# Side-chain replacements in a minibinder against Prevotellaceae thioredoxin

A tryptophan immediately preceding the paired cysteines was the landmark of the site studied here, on a thioredoxin from Prevotellaceae. The starting design was an 82-residue helical minibinder.

Target sequence: MMNAKEINHKEFEKLVGAGSLKDFTFAGSKPAIVDFYAPWCSYCTALAPIFEELAGKYGQVADFYKADIEASPELESKFNIRTIPTLLFAQAGAEPVLMLGTMNRQQLEEKIKEIFKL

Starting binder sequence: PEEAEKVLEEEPEDPDKLENRVRFRRKVIRQLQKEMEEYERKGKDERVRKRIIRIARRILRKVSKKHVFLRQHARQLLEELQ

Predicted structure:
């Protein structure tokens, strides 16, 4: 059973939100983190087990999603993603944050707690 | 092997258009994946390794800087194989 949910562009708009980083309409009921990845990306493959573990630990207080930019290239264009893995942090009442996903477990956990005020 | 290099020689489409970037990188990455599968199947064969390195270097030399993901993949392959 996977803790993180794979989503496409249409699902992203329903579950996470629509619009640009500067004018984003958040759609979630909990803070959301999205891992933008591709199957060919070795750094993305390295992040995946870390992301899955934290999705298990924090799933009650945040939604964890994965989006394959090869399957949903609209997301690449929408957020001007220039390298992967890239993480999007989205929540009500704040602008979304994009950051590089080249982090170890401790770094990612600290960012989740810091950004989502956990 | 020769098929991966032929894809790189195809007339380049305008890389400012998302559809063109996606189409081209999918073609090239598919060929590189086939090469990596052959590399592993042949016990990390030295000839296949050198061919992948040559292709990755050619990507970084000839492919538009707007193909950011294809160029990222090429750099990752060089890190792994050199």
């Amino acid at each position: 059973m996977m803790n993180a949910k794979e989503i496409n562009h249409k699902e992203f708009e329903k579950l996470v939100g629509a619009g640009s980083l500067k004018d984003f309409t958040f759609a979630g009921s909990k803070p959301a983190i999205v891992d933008f990845y591709a199957p060919w990306c070795s750094y993305c493959t390295a992040l995946a087990p870390i992301f899955e573990e934290l999705a298990g630990k924090y799933g009650q207080v945040a939604d964890f999603y994965k989006a394959d930019i090869e399957a949903s290239p609209e997301l690449e264009s929408k957020f001007n993603i220039r390298t992967i893995p890239t993480l999007l942090f989205a929540q009500a009442g704040a602008e979304p944050v994009l950051m590089l996903g080249t982090m170890n477990r401790q770094q990612l956990e600290e960012k989740i707690k810091e950004i989502f005020k956990l | 092997p020769e098929e991966a290099e032929k894809v790189l020689e195809e007339e380049p489409e305008d890389p400012d258009k998302l559809e063109n970037r996606v189409r081209f990188r999918r073609k090239v990455i598919r060929q590189l994946q086939k090469e990596m599968e052959e590399y592993e199947r042949k016990g990390k064969d030295e000839r296949v390794r050198k061919r992948i390195i040559r292709i990755a270097r050619r990507i970084l030399r000839k492919v538009s800087k707007k193909h950011v993901f294809l160029r990222q993949h090429a750099r990752q392959l060089l890190e792994e194989l050199q």

Binder helices 2 and 4 faced this tryptophan, the target's W40, along with its hydrophobic I69 and I84 and acidic E70 and E76. All structures and changes in binding were computed predictions, with no laboratory measurement. Each variant was compared with the parent sequence, the best design up to that point. Replacement positions always refer to the binder.

## F to M at position 69, E to P at position 80

Binder F69 lay against the target's W40, I69, E76 and I81 through I84, while binder E80 hydrogen-bonded to target S42. With methionine and proline in their places, predicted affinity decreased sharply. The binder shifted, and contact with target I69 and the E80 bond were lost. Proline may also have distorted helix 4.

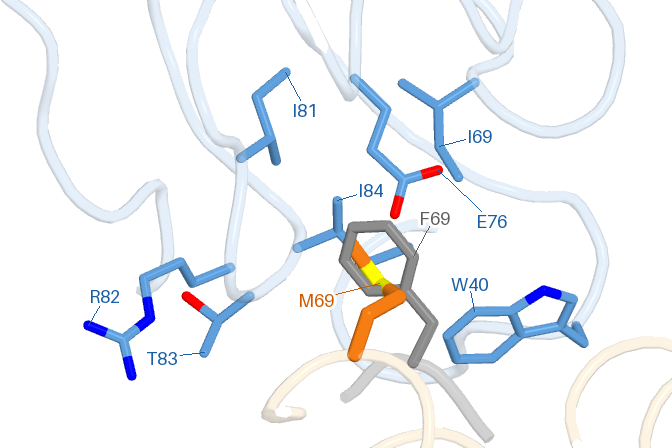
F to M at position 69 near target W40, I69 and I84, with the old side chain gray, the new one orange and target residues blue. These views use one predicted model apiece and draw its polar contacts as dashes; the text follows the consensus of the predictions, so the two can differ.

## R to G at position 21

Binder R21 formed a salt bridge with target E76. The glycine variant scored far below the parent sequence. The bridge disappeared, as did the packing of binder R25 on target E70. Glycine probably both removed a complementary charge and loosened helix 2.

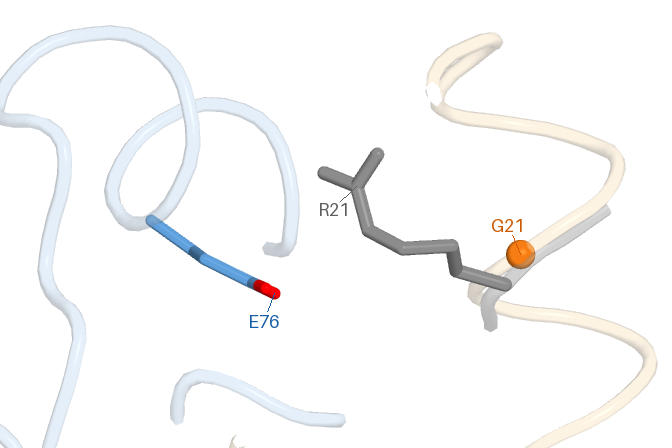
R to G at position 21, beside target E76.

## V to Q at position 22, I to V at position 29

Binder V22 rested on target P73, and binder I29 on target W40. Replacing both was predicted to be very harmful. V29 still reached the tryptophan, and Q22 hydrogen-bonded to target E76 and the P73 backbone. These bonds apparently could not offset the lost packing on P73 and the broken salt bridge from binder R21.

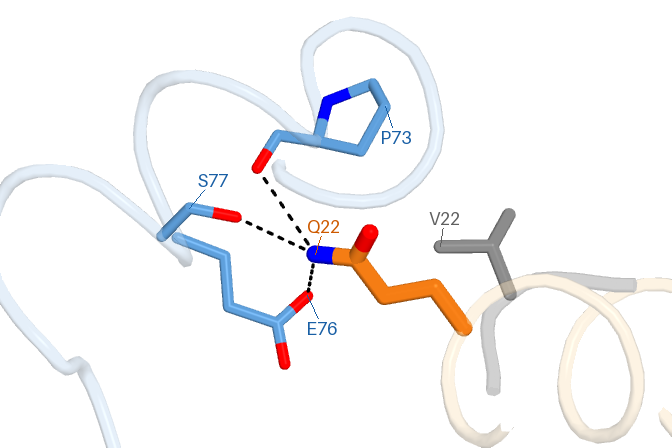
V to Q at position 22, with target P73, E76 and S77.

## F to H at position 69

This replacement put a polar ring where F69 had spanned the target's W40, I69 and I84. It underperformed badly in silico. Histidine hydrogen-bonded to target E76 and the I81 backbone but lost I84, suggesting that this patch favored hydrophobic bulk over polar bonds.

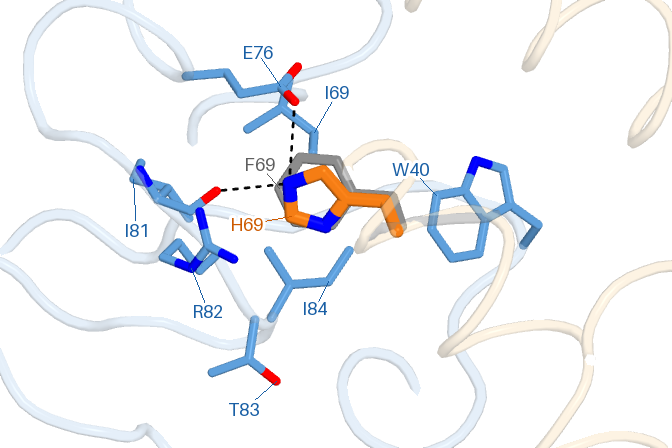
F to H at position 69, among target W40, E76, I81 and I84.

## F to M at position 69, E to Q at position 80

Methionine again replaced F69 on the hydrophobic patch, while glutamine replaced E80, the partner of target S42. The variant scored below the parent sequence. M69 again missed target I69, and Q80 made no lasting contact. The milder decline than with proline was consistent with glutamine better preserving the helix.

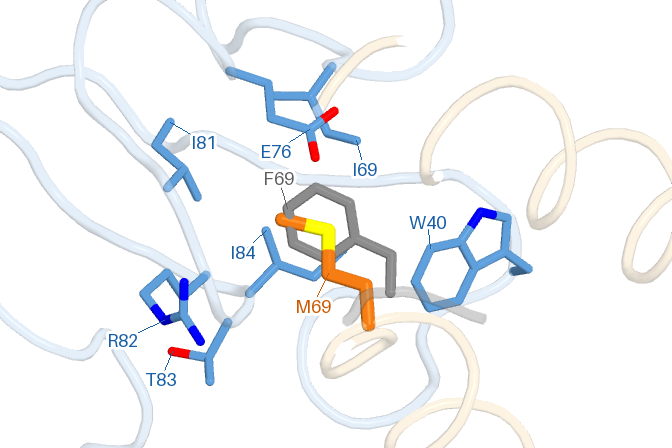
F to M at position 69, facing target W40, I69 and I84.

## Q to I at position 33, F to L at position 69

Binder Q33 had no stable partner, whereas F69 occupied the patch beside target W40. With isoleucine and leucine installed, predicted affinity increased, and this variant became the parent sequence. I33 packed on target P39 and W40. L69 kept all of phenylalanine's partners and bonded to target E76 through its backbone. The binder shifted, exchanging helix 2 contacts with target P73 and E76 for new ones with E70. Better hydrophobic fit was a plausible cause, though neither replacement was tested alone.

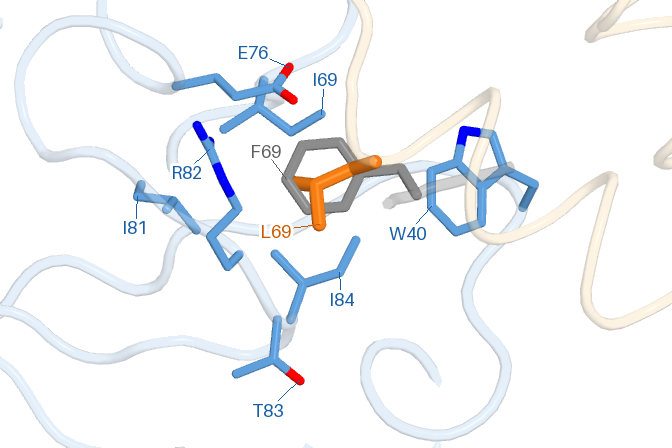
F to L at position 69, with target W40, I69, E76 and I84.

## A to L at position 56, A to V at position 74

Neither alanine, in binder helices 3 and 4, touched the target consistently. Enlarging both was predicted to be harmful. The new side chains made no steady contact either, but the binder moved and its I33 left target P39. Altered packing within the binder may have been responsible.

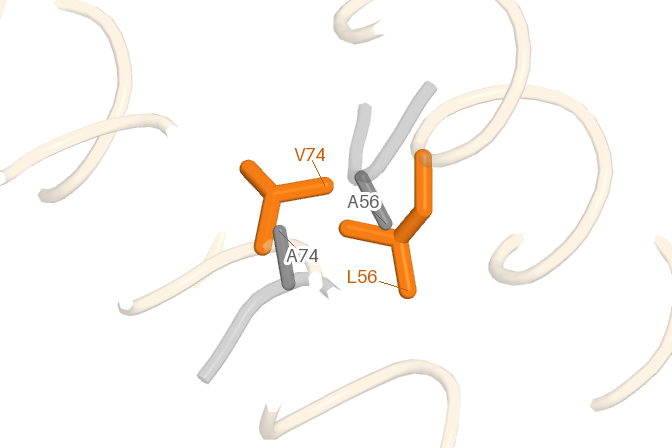
A to L at position 56 and A to V at position 74, with the old binder superposed on the new pose and no target residue near enough to draw.

## K to N at position 66, V to I at position 68

The binder's loop residue K66 grazed target E76, while V68 bonded to E76 through its backbone and packed on target R82. The double replacement scored far below the parent sequence. N66 had no steady partner, and I68 only brushed E76. Removing a positive charge near that glutamate may have unsettled the start of helix 4.

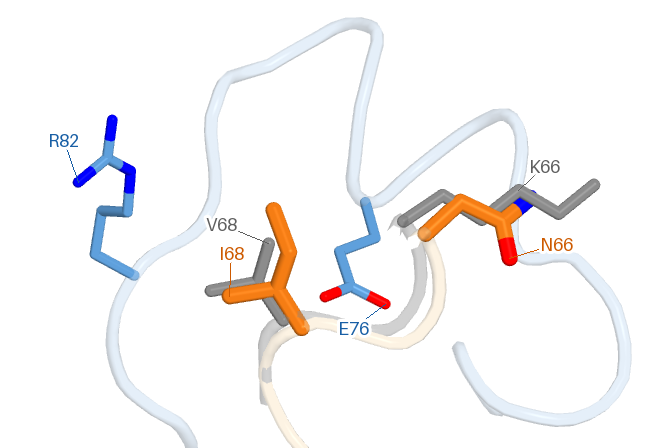
K to N at position 66 and V to I at position 68, near target E76 and R82.

## I to V at position 29, L to N at position 69, L to Y at position 70

All three original residues packed on target W40, with I29 also touching target E70 and L69 filling the hydrophobic patch. Predicted affinity decreased steeply, and no reliable binding mode emerged. Polar asparagine on that patch was a likely contributor, although it was not isolated.

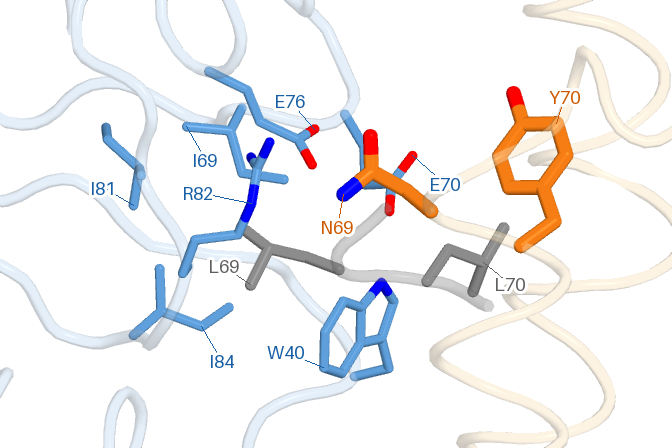
L to N at position 69 and L to Y at position 70, superposed on the earlier pose near target W40, I69 and I84.

## V to I at position 68

Binder V68, which contacted target E76 and R82, was now lengthened on its own. The replacement was predicted to be harmless, though no improvement, and was not kept. Both contacts persisted. The earlier decline therefore seemed to require the asparagine at position 66, alone or in combination.

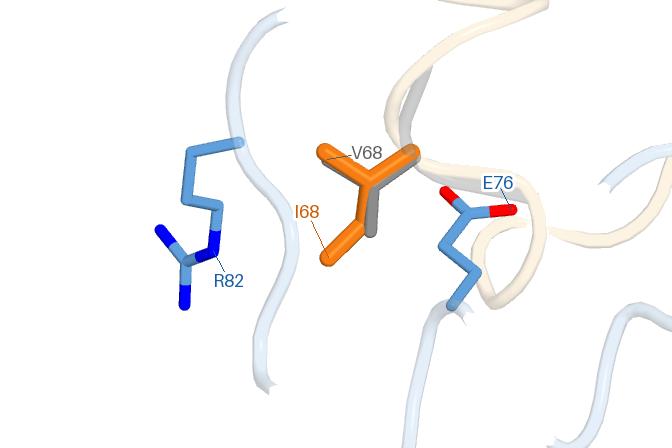
V to I at position 68, beside target E76 and R82.

## L to Y at position 70, Q to R at position 72, H to L at position 73

Binder L70 and H73 packed on target W40, and binder Q72 bonded to the backbone of target R82. The variant underperformed severely in silico. Its placement was too uncertain to assign contacts. Tyrosine may have crowded the tryptophan, or the new arginine may have been repelled by R82.

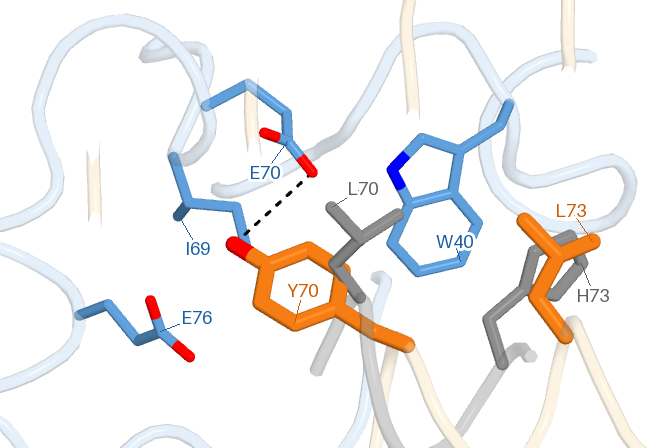
L to Y at position 70 and H to L at position 73, with target W40, I69 and E70.

## V to F at position 68

An aromatic ring replaced the valine lying against target R82 and bonded to E76. This variant outperformed the parent sequence in silico and succeeded it. The partners were unchanged, so they alone did not explain the gain. A flat ring may have covered the arginine better than valine or isoleucine did.

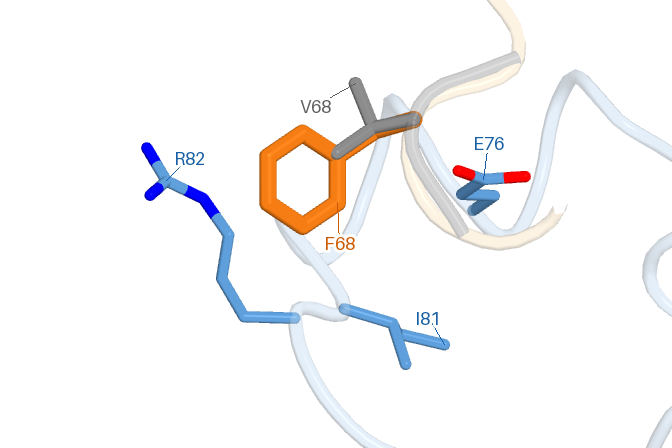
V to F at position 68, with target E76, I81 and R82.

## H to F at position 73

Binder H73 packed on target W40. Phenylalanine left predicted affinity essentially unchanged and was not adopted. It also packed on the tryptophan, and binder L70 gained contact with target E70. Either ring appeared adequate here.

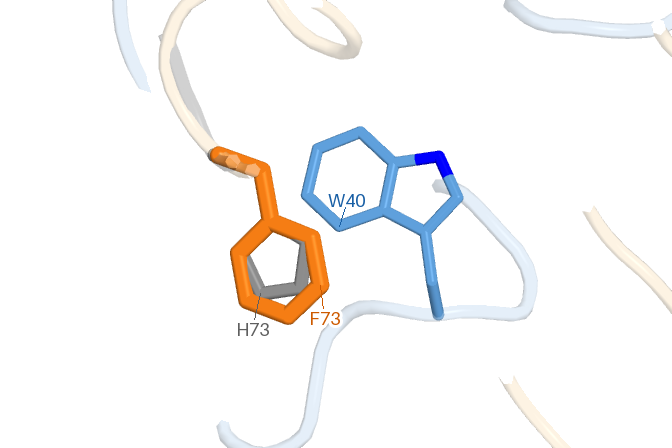
H to F at position 73, against target W40.

## F to L at position 68, L to E at position 69, H to Q at position 73

Binder F68 covered target R82, L69 filled the hydrophobic patch, and H73 met target W40. Replacing all three was predicted to be highly harmful, and left no credible pose. Burying glutamate near target E76 was probably costly, although two rings were removed at the same time.

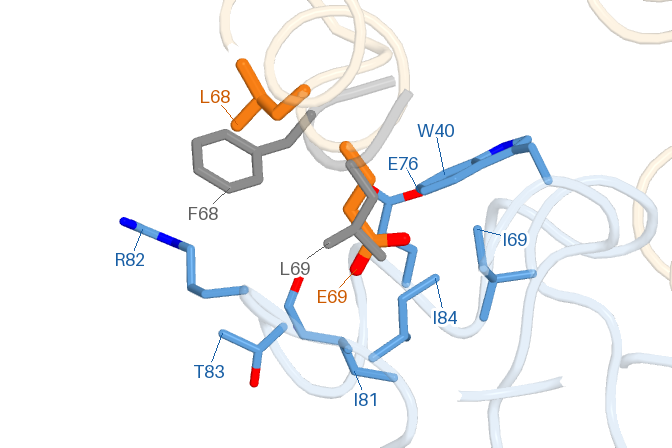
F to L at position 68 and L to E at position 69, overlaid on the earlier pose with target W40, E76 and R82.

## H to R at position 67, L to R at position 69

Arginines replaced binder H67, which leaned on target P73, and L69, which sat among target W40, I69 and I84. The variant scored far below the parent sequence and could not be placed with confidence. Despite the nearby glutamates, positive charge seemed no better suited to the patch, though position 67 may have contributed.

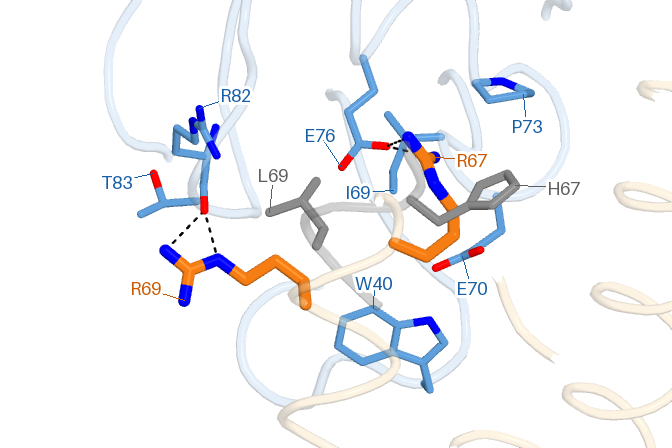
H to R at position 67 and L to R at position 69, near target W40, P73 and E76.

## V to A at position 7, I to Q at position 33, H to F at position 73

Binder V7, in helix 1, had no regular target contact. Binder I33 packed on target P39 and W40, and H73 on W40. Together the replacements were predicted to be helpful, and all passed into the parent sequence. F73 stayed on the tryptophan, which Q33 only skimmed, and a shift brought binder L18 onto target P73, E76 and S77. Since F73 alone had been neutral, the gain presumably needed at least one of the other replacements, perhaps acting through this repositioning.

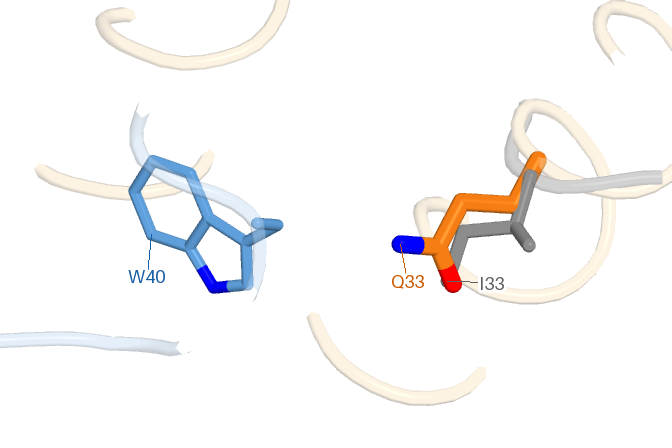
I to Q at position 33 near target W40, with the old binder superposed on the new pose.

## L to N at position 18, R to A at position 26, L to F at position 69

Binder L18 packed on target P73, E76 and S77, R26 formed a salt bridge and hydrogen bond with target E70, and L69 occupied the hydrophobic patch. Predicted affinity decreased when all three were replaced. F69 additionally reached target I81 and R82, but N18 made only a bond to S77, A26 lost E70, and binder E80 released target S42. These losses probably outweighed any benefit from the ring.

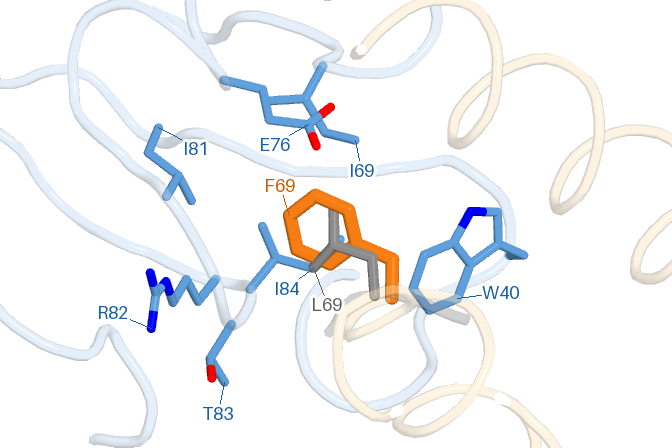
L to F at position 69, with target W40, I81, R82 and I84.

## F to Y at position 73, E to Q at position 79

Binder F73 packed on target W40, and binder E79 hydrogen-bonded to target Y43. The variant scored about level with the parent sequence, which was retained. Both interactions survived, suggesting that the added hydroxyl was tolerated and that the bond to Y43 needed no charge.

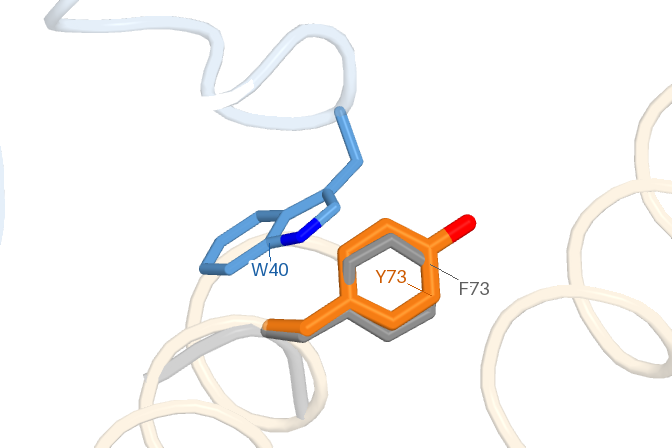
F to Y at position 73, against target W40.

## The resulting design and the target's preferences

The best design carried V to A at position 7, V to F at position 68, F to L at position 69 and H to F at position 73, with position 33 back at glutamine. It scored far above the starting design, and its interface was predicted with confidence.

Final binder sequence: PEEAEKALEEEPEDPDKLENRVRFRRKVIRQLQKEMEEYERKGKDERVRKRIIRIARRILRKVSKKHFLLRQFARQLLEELQ

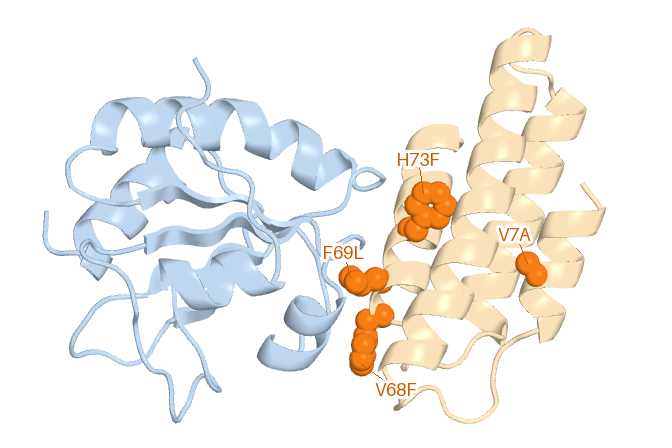
The final complex, with the target pale blue, the binder pale orange and side chains differing from the start as orange spheres.

The predictions favored a hydrophobic residue at binder position 69, leucine in the best design, set among target W40, I69 and I84. They also favored phenylalanine at position 68 against target R82, and accepted histidine, phenylalanine or tyrosine at position 73 beside W40.

On helix 2, the preferred arrangement placed binder L18 and V22 on target P73, I29 on W40, and arginines at positions 21, 25 and 26 opposite target E70 and E76. On helix 4, polar binder residues Q72, Q76, E79 and E80 supplied hydrogen bonds to the target's I84 backbone, S42 and Y43.

The predictions argued most consistently against polar or charged side chains at position 69. Glycine at position 21 was also disfavored, as were variants carrying asparagine at 66, tyrosine at 70 or proline at 80, although those three were never tested singly. New hydrogen bonds did not appear to compensate for lost hydrophobic packing.